# Antibody edits against a Pseudomonas NIPSNAP protein

The target is a NIPSNAP family protein from an unclassified Pseudomonas, or possibly one domain of it.

Target sequence: MITCHLKYQIDPYQIEAFEHYSKLWIGIVNRMGGTHHGYFLPAEGASNVAYCLFSFPSLSDYERYRKESETDPECISTFALAQEKRFIVSSERTFLRPVLD

Starting antibody Fv, numbered sequentially along each chain: VH: EVQLQESGPSLVKPSQTLSLTCSVTGDSITRGNWSWIRKFPGNKLEYMGYISLEGFTYYHPSLKSRISITRDTSKNQYYLQLNSVTTEDTATYYCASNPTGVWGAGTTVTVSS VL: DIVLTQSPATLSVTPGDSVSLSCRASQSILIFFHWYQQKSHESPRLLIKYADELDSGIPSRFSGSGSGTDFTLSINSVETEDFGMYFCQQKFGFFTTFGGGTKLEIK

Structure prediction before any mutation:
Amino acid sequence: MITCHLKYQIDPYQIEAFEHYSKLWIGIVNRMGGTHHGYFLPAEGASNVAYCLFSFPSLSDYERYRKESETDPECISTFALAQEKRFIVSSERTFLRPVLD
Amino acid sequence: EVQLQESGPSLVKPSQTLSLTCSVTGDSITRGNWSWIRKFPGNKLEYMGYISLEGFTYYHPSLKSRISITRDTSKNQYYLQLNSVTTEDTATYYCASNPTGVWGAGTTVTVSS
Amino acid sequence: DIVLTQSPATLSVTPGDSVSLSCRASQSILIFFHWYQQKSHESPRLLIKYADELDSGIPSRFSGSGSGTDFTLSINSVETEDFGMYFCQQKFGFFTTFGGGTKLEIK
């Protein structure tokens, strides 16, 4: 199992748009063979930092997911939404080995 | 502010190639997706295709054998070519920025002998 | 292909009336749905984006609602400049399609 950690720098004036985007991606990852562990939006402290975590059984499953997302209508439309609204300033993606039990 | 302007012939003979130019000002064509759309007599709109910010092209399946969309980034222009036209290709042709963007004023093209 | 079916084809009203225009998609398109207005001899103008967001400069008498397959454009107290054609558009995935249009005309 491999876990992807994402750290987002977001536009603090567009938190609602980012939240909507997040809900779409939770559904997409779960539908496309992954397990989404959630998005974590600002509550206290920095107003412009968010995180998410999701897992796939292996890096090869993650690679297949990425290739399939290039032609998935919901993925295409969700990426286009983010490009138009520009609520993501930057992101940092890290792959981790989970220790659960 | 983004502005788009269509240019090209208003009359094309059947079996010839229709060629149109879209001139874009106020943004770079490398920063978005750029579309061609046409409106037939009777007010039916048809999405013809687009060229992506990376330069990849996507065409409506019904036109795939006859259509070509290209660009010239140095001129900030993109182009439509539609081969083997018939009278059924008579329409007003629009260029448009993707997806909630601005449309050009449109150019009416008549296909007639 | 995702088909958009607009109804009614023609809507005749008096200025001041409130109206609703319908658009139905042949499959779910979530919120990736937009409304355009086109007056005679003009290019289409975006009114509503993502089902319910007014575009900049659009009067508040216009509103959109719906998600999935059923979408509605509402005009509260129609004004004389509102007469013309209304088109729905879907942008789900690579390819966009348009509805056949609704003509809003004076009674």

Every structure and outcome here is a computational prediction, and none comes from an assay.

## The light-chain loops and CDR-H1

The first mutant carries light Leu30Ile, in CDR-L1, and is expected to be a stronger binder than the starting design. Leucine and isoleucine both pack against target Glu74. They are equally large and hydrophobic, differing in where they branch, and the contacts do not explain the gain. This mutant becomes the reference, the best design so far and the base for further edits.

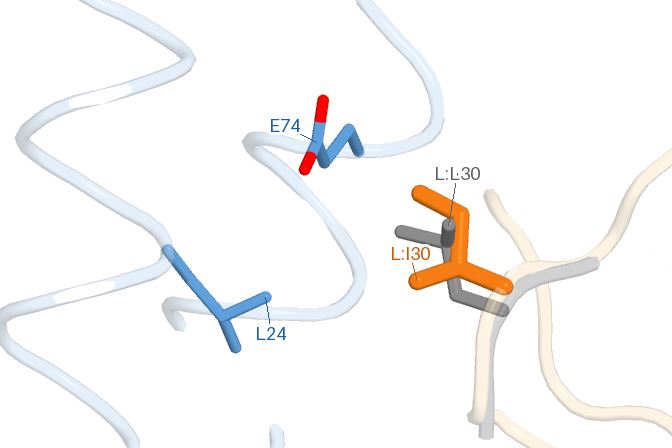
Light Leu30Ile near target Leu24 and Glu74, with the old side chain gray, the new one orange and the target's residues blue. Throughout, dashed lines are the polar contacts of just the one model drawn; a bond that most other predictions lack is treated as absent in the text.

Heavy Asn33Ser in CDR-H1 comes with light Gly93Leu and Phe94Ser in CDR-L3, and predicted binding is much weaker. In the reference, heavy Asn33 grazes target Gln83, light Gly93 makes backbone hydrogen bonds with target Pro73 and Ser77, and light Phe94 rests on target Ile76. The mutant cannot be placed reliably on the target, and no single edit can be blamed. All are dropped.

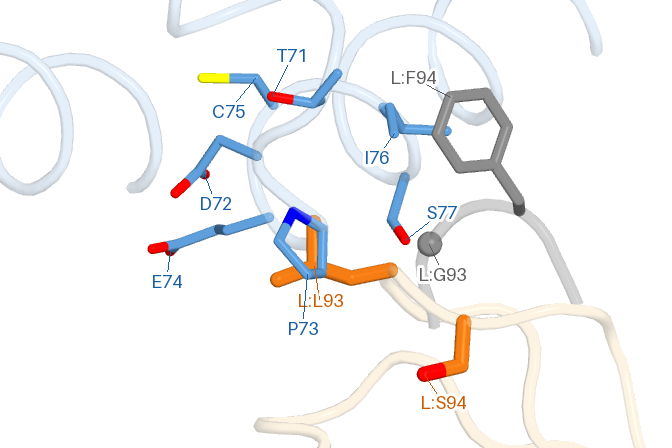
Light Gly93Leu and Phe94Ser laid onto the earlier design's pose, beside target Thr71 through Ser77.

Heavy Arg31Asp, in CDR-H1, is computed to be highly unfavorable. The arginine makes a backbone hydrogen bond with target Arg86 despite their like charges. Aspartate might seem the natural partner, but the mutant has no dependable binding pose. Charge alone is evidently a poor guide here, and heavy Arg31 stays.

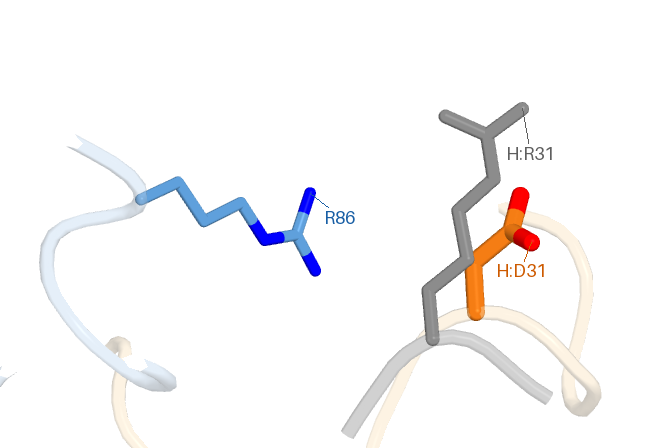
Heavy Arg31Asp laid onto the earlier design's pose, with target Arg86.

With light Phe94His, predicted binding is stronger. Histidine lies against target Ile76 as phenylalanine did, and heavy Pro99 now packs on target Glu84. A smaller, more polar ring may suit this spot or let the antibody settle differently. The edit joins the reference.

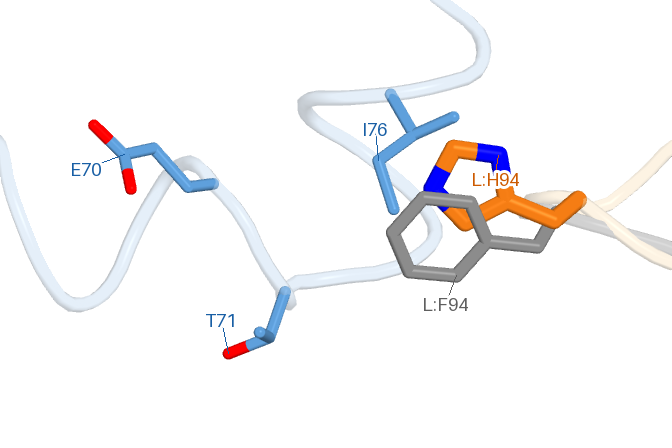
Light Phe94His with target Glu70, Thr71 and Ile76.

## Around target Leu24 and Glu84

A mutant combining heavy Pro99Gly in CDR-H3 with light Ile31Phe in CDR-L1 and Thr96His in CDR-L3 comes out ahead in the prediction. Light Ile31 only brushes target His20, whereas the larger phenylalanine reaches target Leu24, a good hydrophobic partner. Heavy Gly99 gives up most of the proline's contact with target Glu84, while light Lys91 gains a salt bridge to that glutamate. Neither residue at light 96 steadily touches the target. The credit cannot be divided, and all three edits are carried forward.

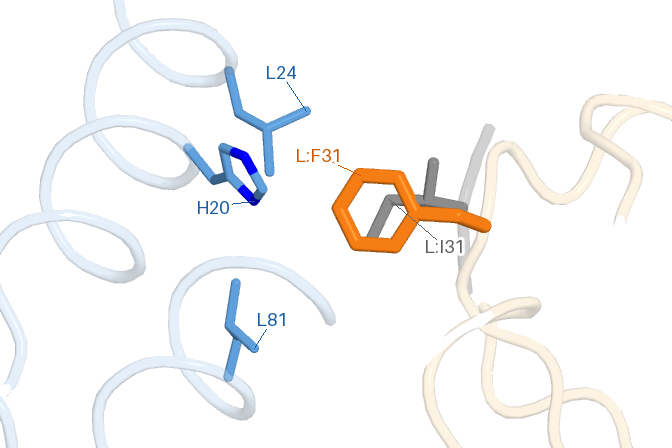
Light Ile31Phe with target His20, Leu24 and Leu81.

Light Ile30Leu, Lys91Arg and Phe95Leu together are predicted to strengthen binding. Light 30 returns to its starting leucine, still against target Glu74. In CDR-L3, Arg91 keeps the lysine's backbone hydrogen bond with target Ser77 and its salt bridge to Glu84, while light 95 has no lasting target contact before or after. Arginine's broad charged group may meet the glutamate better, but these unchanged contacts cannot establish that. This mutant is the new reference.

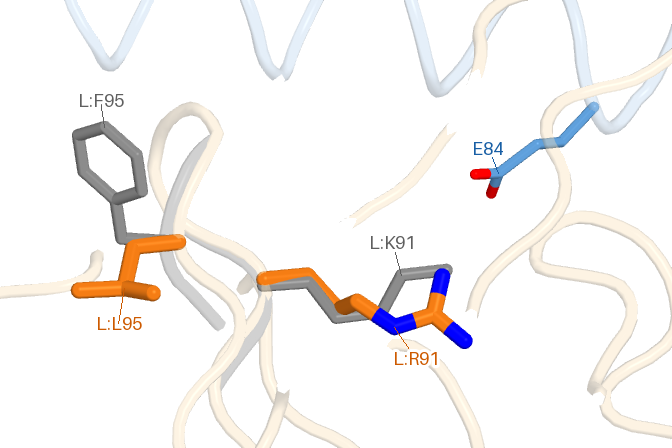
Light Lys91Arg and Phe95Leu with target Glu84.

For heavy Asp27Glu with light Tyr50Phe and His94Phe, predicted binding is weaker. Either acid at heavy 27, in CDR-H1, forms a salt bridge with target Arg86. Light Phe50, in CDR-L2, still packs on target Leu81 and Lys85, but without tyrosine's hydroxyl it loses the hydrogen bond to Glu84. Light Phe94 makes only faint contact with target Ile76, and light Phe32 slips off target Thr78. Any of these losses could contribute, and the reference stands.

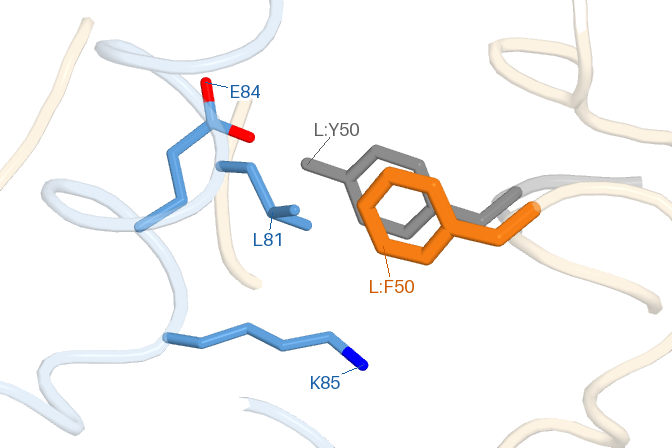
Light Tyr50Phe with target Leu81, Glu84 and Lys85.

## CDR-L3 beside target Ser77

Light Gly93Ala is predicted to weaken binding sharply. Glycine makes a backbone hydrogen bond with target Ser77, and adding just a methyl group leaves the complex without a trustworthy pose. The loop may sit too close to the target helix for a side chain, or may need a backbone shape that glycine adopts most easily. The edit is not kept.

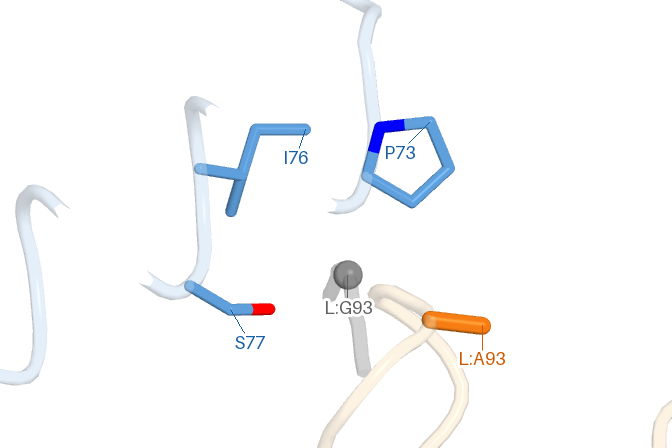
Light Gly93Ala laid onto the earlier design's pose, with target Pro73, Ile76 and Ser77.

The light Gly93Val mutant comes out far behind in the prediction. Where glycine bonds with target Ser77, valine yields no convincing placement. It branches right next to the backbone, which would aggravate either crowding or strain, so glycine remains.

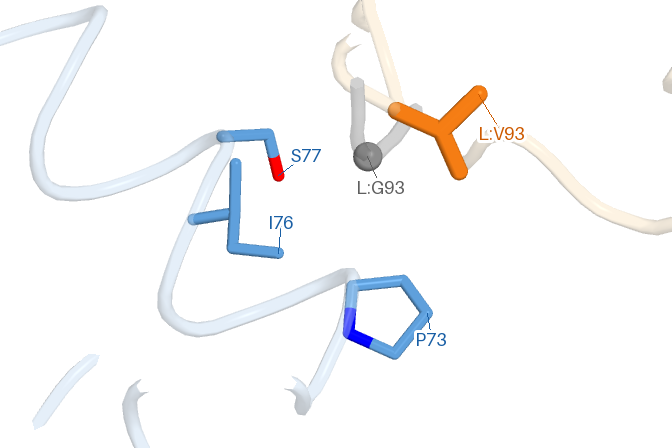
Light Gly93Val with target Pro73, Ile76 and Ser77.

Light Gly93Ser is expected to give a much weaker binder. Serine is small and could in principle add a hydrogen bond near target Ser77, yet the pose is again uncertain. Polarity does not appear to make up for having a side chain here, and the reference is unchanged.

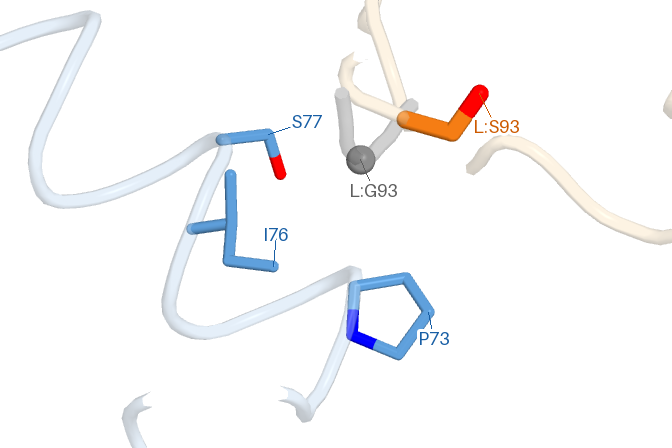
Light Gly93Ser with target Pro73, Ile76 and Ser77.

## Packing across the target's helices

Light Phe31Ile, His94Phe and Leu95Phe restore three starting residues, and the combination is computed to be strongly unfavorable. Light Phe31 in the reference covers target His20 and Leu24, but isoleucine reaches only His20. Light 94 still packs on target Ile76, and light 95 still has no steady contact. Elsewhere, heavy Asn33 loses a hydrogen bond to target Gln83. The result fits a benefit from covering Leu24 without isolating it. None of the edits is retained.

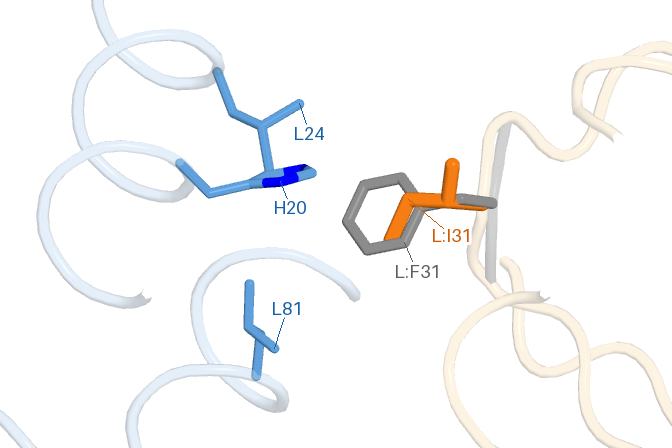
Light Phe31Ile with target His20, Leu24 and Leu81.

When heavy Asn98Tyr, in CDR-H3, accompanies light Tyr50Gln and Phe92Met, predicted binding is far weaker. Heavy Tyr98 packs on target Ala80 and Glu84, where asparagine hardly meets Glu84. However, light Gln50 holds only target Leu81, losing the packing on Lys85 and the hydrogen bond to Glu84. Light Met92, in CDR-L3, keeps target Pro73 but lets go of Glu74, and heavy Arg31 no longer lies against target Arg86. Trading two broad rings for flexible chains plausibly costs more than the new tyrosine supplies. The mutant is set aside.

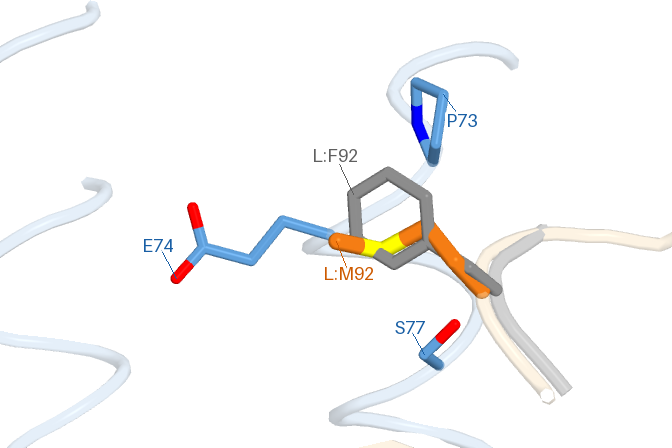
Light Phe92Met with target Pro73, Glu74 and Ser77.

Light Gly93Leu, now on its own, is predicted to weaken binding greatly. Leucine keeps the backbone hydrogen bond with target Ser77 and adds packing on Pro73 and Ile76, but light Arg91 loses its own backbone bond to Ser77. As with the smaller replacements, a side chain here seems to disturb how the loop sits, so the new contacts bring no net benefit. Glycine stays.

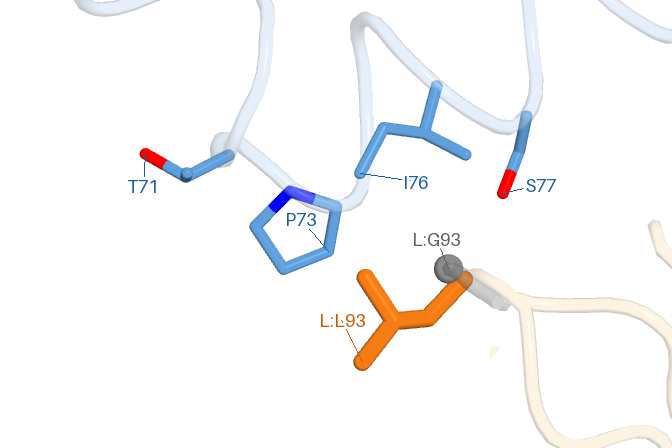
Light Gly93Leu with target Thr71, Pro73, Ile76 and Ser77.

## Beside target Pro73 and Gln83

Light Phe92Ile comes out behind in the prediction. Isoleucine packs on target Pro73 and Glu74 just as phenylalanine does, but heavy Arg31 loses its packing on target Arg86 and heavy Asn33 its hydrogen bond to target Gln83. The flat ring may help position the whole Fv in a way that a branched side chain cannot. The reference keeps phenylalanine.

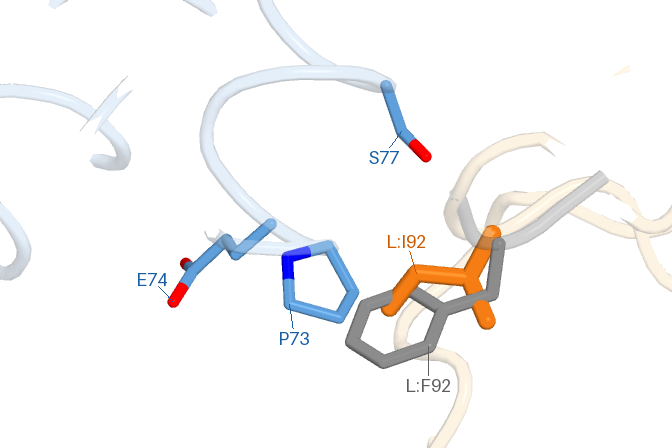
Light Phe92Ile with target Pro73, Glu74 and Ser77.

With light Phe92Tyr, predicted binding is essentially unchanged. Tyrosine preserves the packing on target Pro73 and Glu74, and its hydroxyl adds no evident interaction. Aromatic rings often stack well on proline, which may explain why either serves. The edit is not adopted.

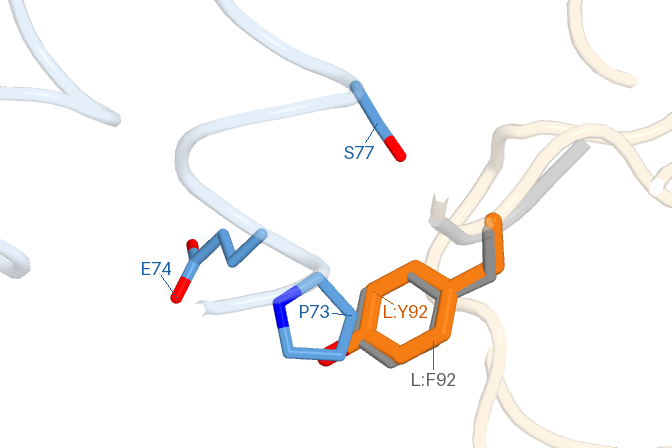
Light Phe92Tyr with target Pro73, Glu74 and Ser77.

The heavy Asn33Phe mutant is expected to be a weaker binder. Asparagine hydrogen-bonds to target Gln83, whereas phenylalanine can only pack against Gln83 and Ala80. The extra hydrophobic contact apparently does not repay the loss of a polar partner, and heavy Asn33 remains.

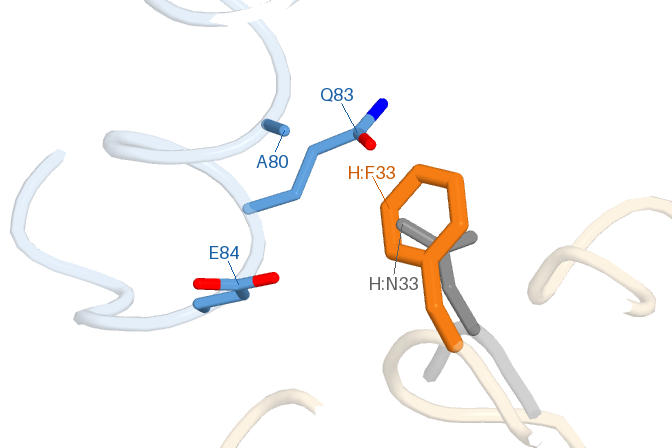
Heavy Asn33Phe with target Ala80, Gln83 and Glu84.

## What this target wants from a binder

The best design is the reference established by light Ile30Leu, Lys91Arg and Phe95Leu. It differs from the start by heavy Pro99Gly and light Ile31Phe, Lys91Arg, Phe94His, Phe95Leu and Thr96His. Its predicted binding is much stronger than the starting design's, and its interface is modelled with confidence.

Its sequence is: VH: EVQLQESGPSLVKPSQTLSLTCSVTGDSITRGNWSWIRKFPGNKLEYMGYISLEGFTYYHPSLKSRISITRDTSKNQYYLQLNSVTTEDTATYYCASNGTGVWGAGTTVTVSS VL: DIVLTQSPATLSVTPGDSVSLSCRASQSILFFFHWYQQKSHESPRLLIKYADELDSGIPSRFSGSGSGTDFTLSINSVETEDFGMYFCQQRFGHLHTFGGGTKLEIK

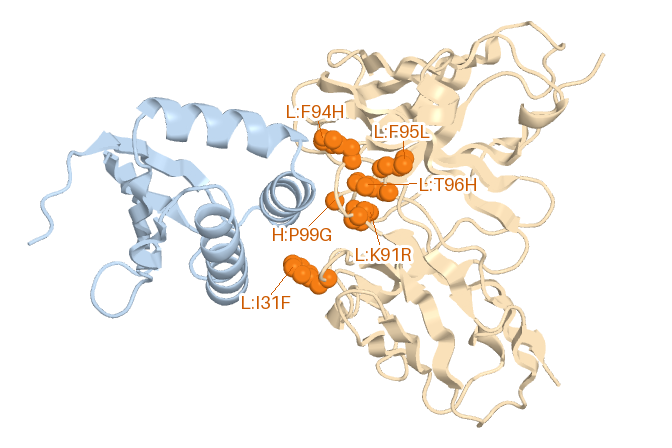
The whole final complex, with the target pale blue, the binder pale orange and the side chains that differ from the start as orange spheres.

The predictions favor a light chain that lays rings across the target's helices: Phe31 on His20 and Leu24, Phe32 on Ser77 and Thr78, Tyr50 on Leu81 and Lys85, phenylalanine or tyrosine at 92 on Pro73 and Glu74, and His94 on Ile76. Leucine or isoleucine at light 30 also covers target Glu74. The clearest preference is for glycine at light 93, beside target Ser77.

The favored design also supplies polar partners. Target Glu84 takes a salt bridge from light Arg91 and a hydrogen bond from light Tyr50, while target Lys85 pairs with light Glu53. Target Gln83 meets heavy Asn33 and Leu53, and target Arg86 pairs with heavy Asp27 while heavy Arg31 packs alongside. Several of these residues were never varied alone, so their individual worth is uncertain.

The predictions argue against a side chain at light 93, a nonaromatic residue at light 92, phenylalanine at heavy 33 and aspartate at heavy 31. Removing the hydroxyl of light Tyr50 or the ring of light Phe31 also looks risky, though both were tried only alongside other edits. Extra packing or a tempting charge match is not enough here, so check what each edit does to the contacts around it.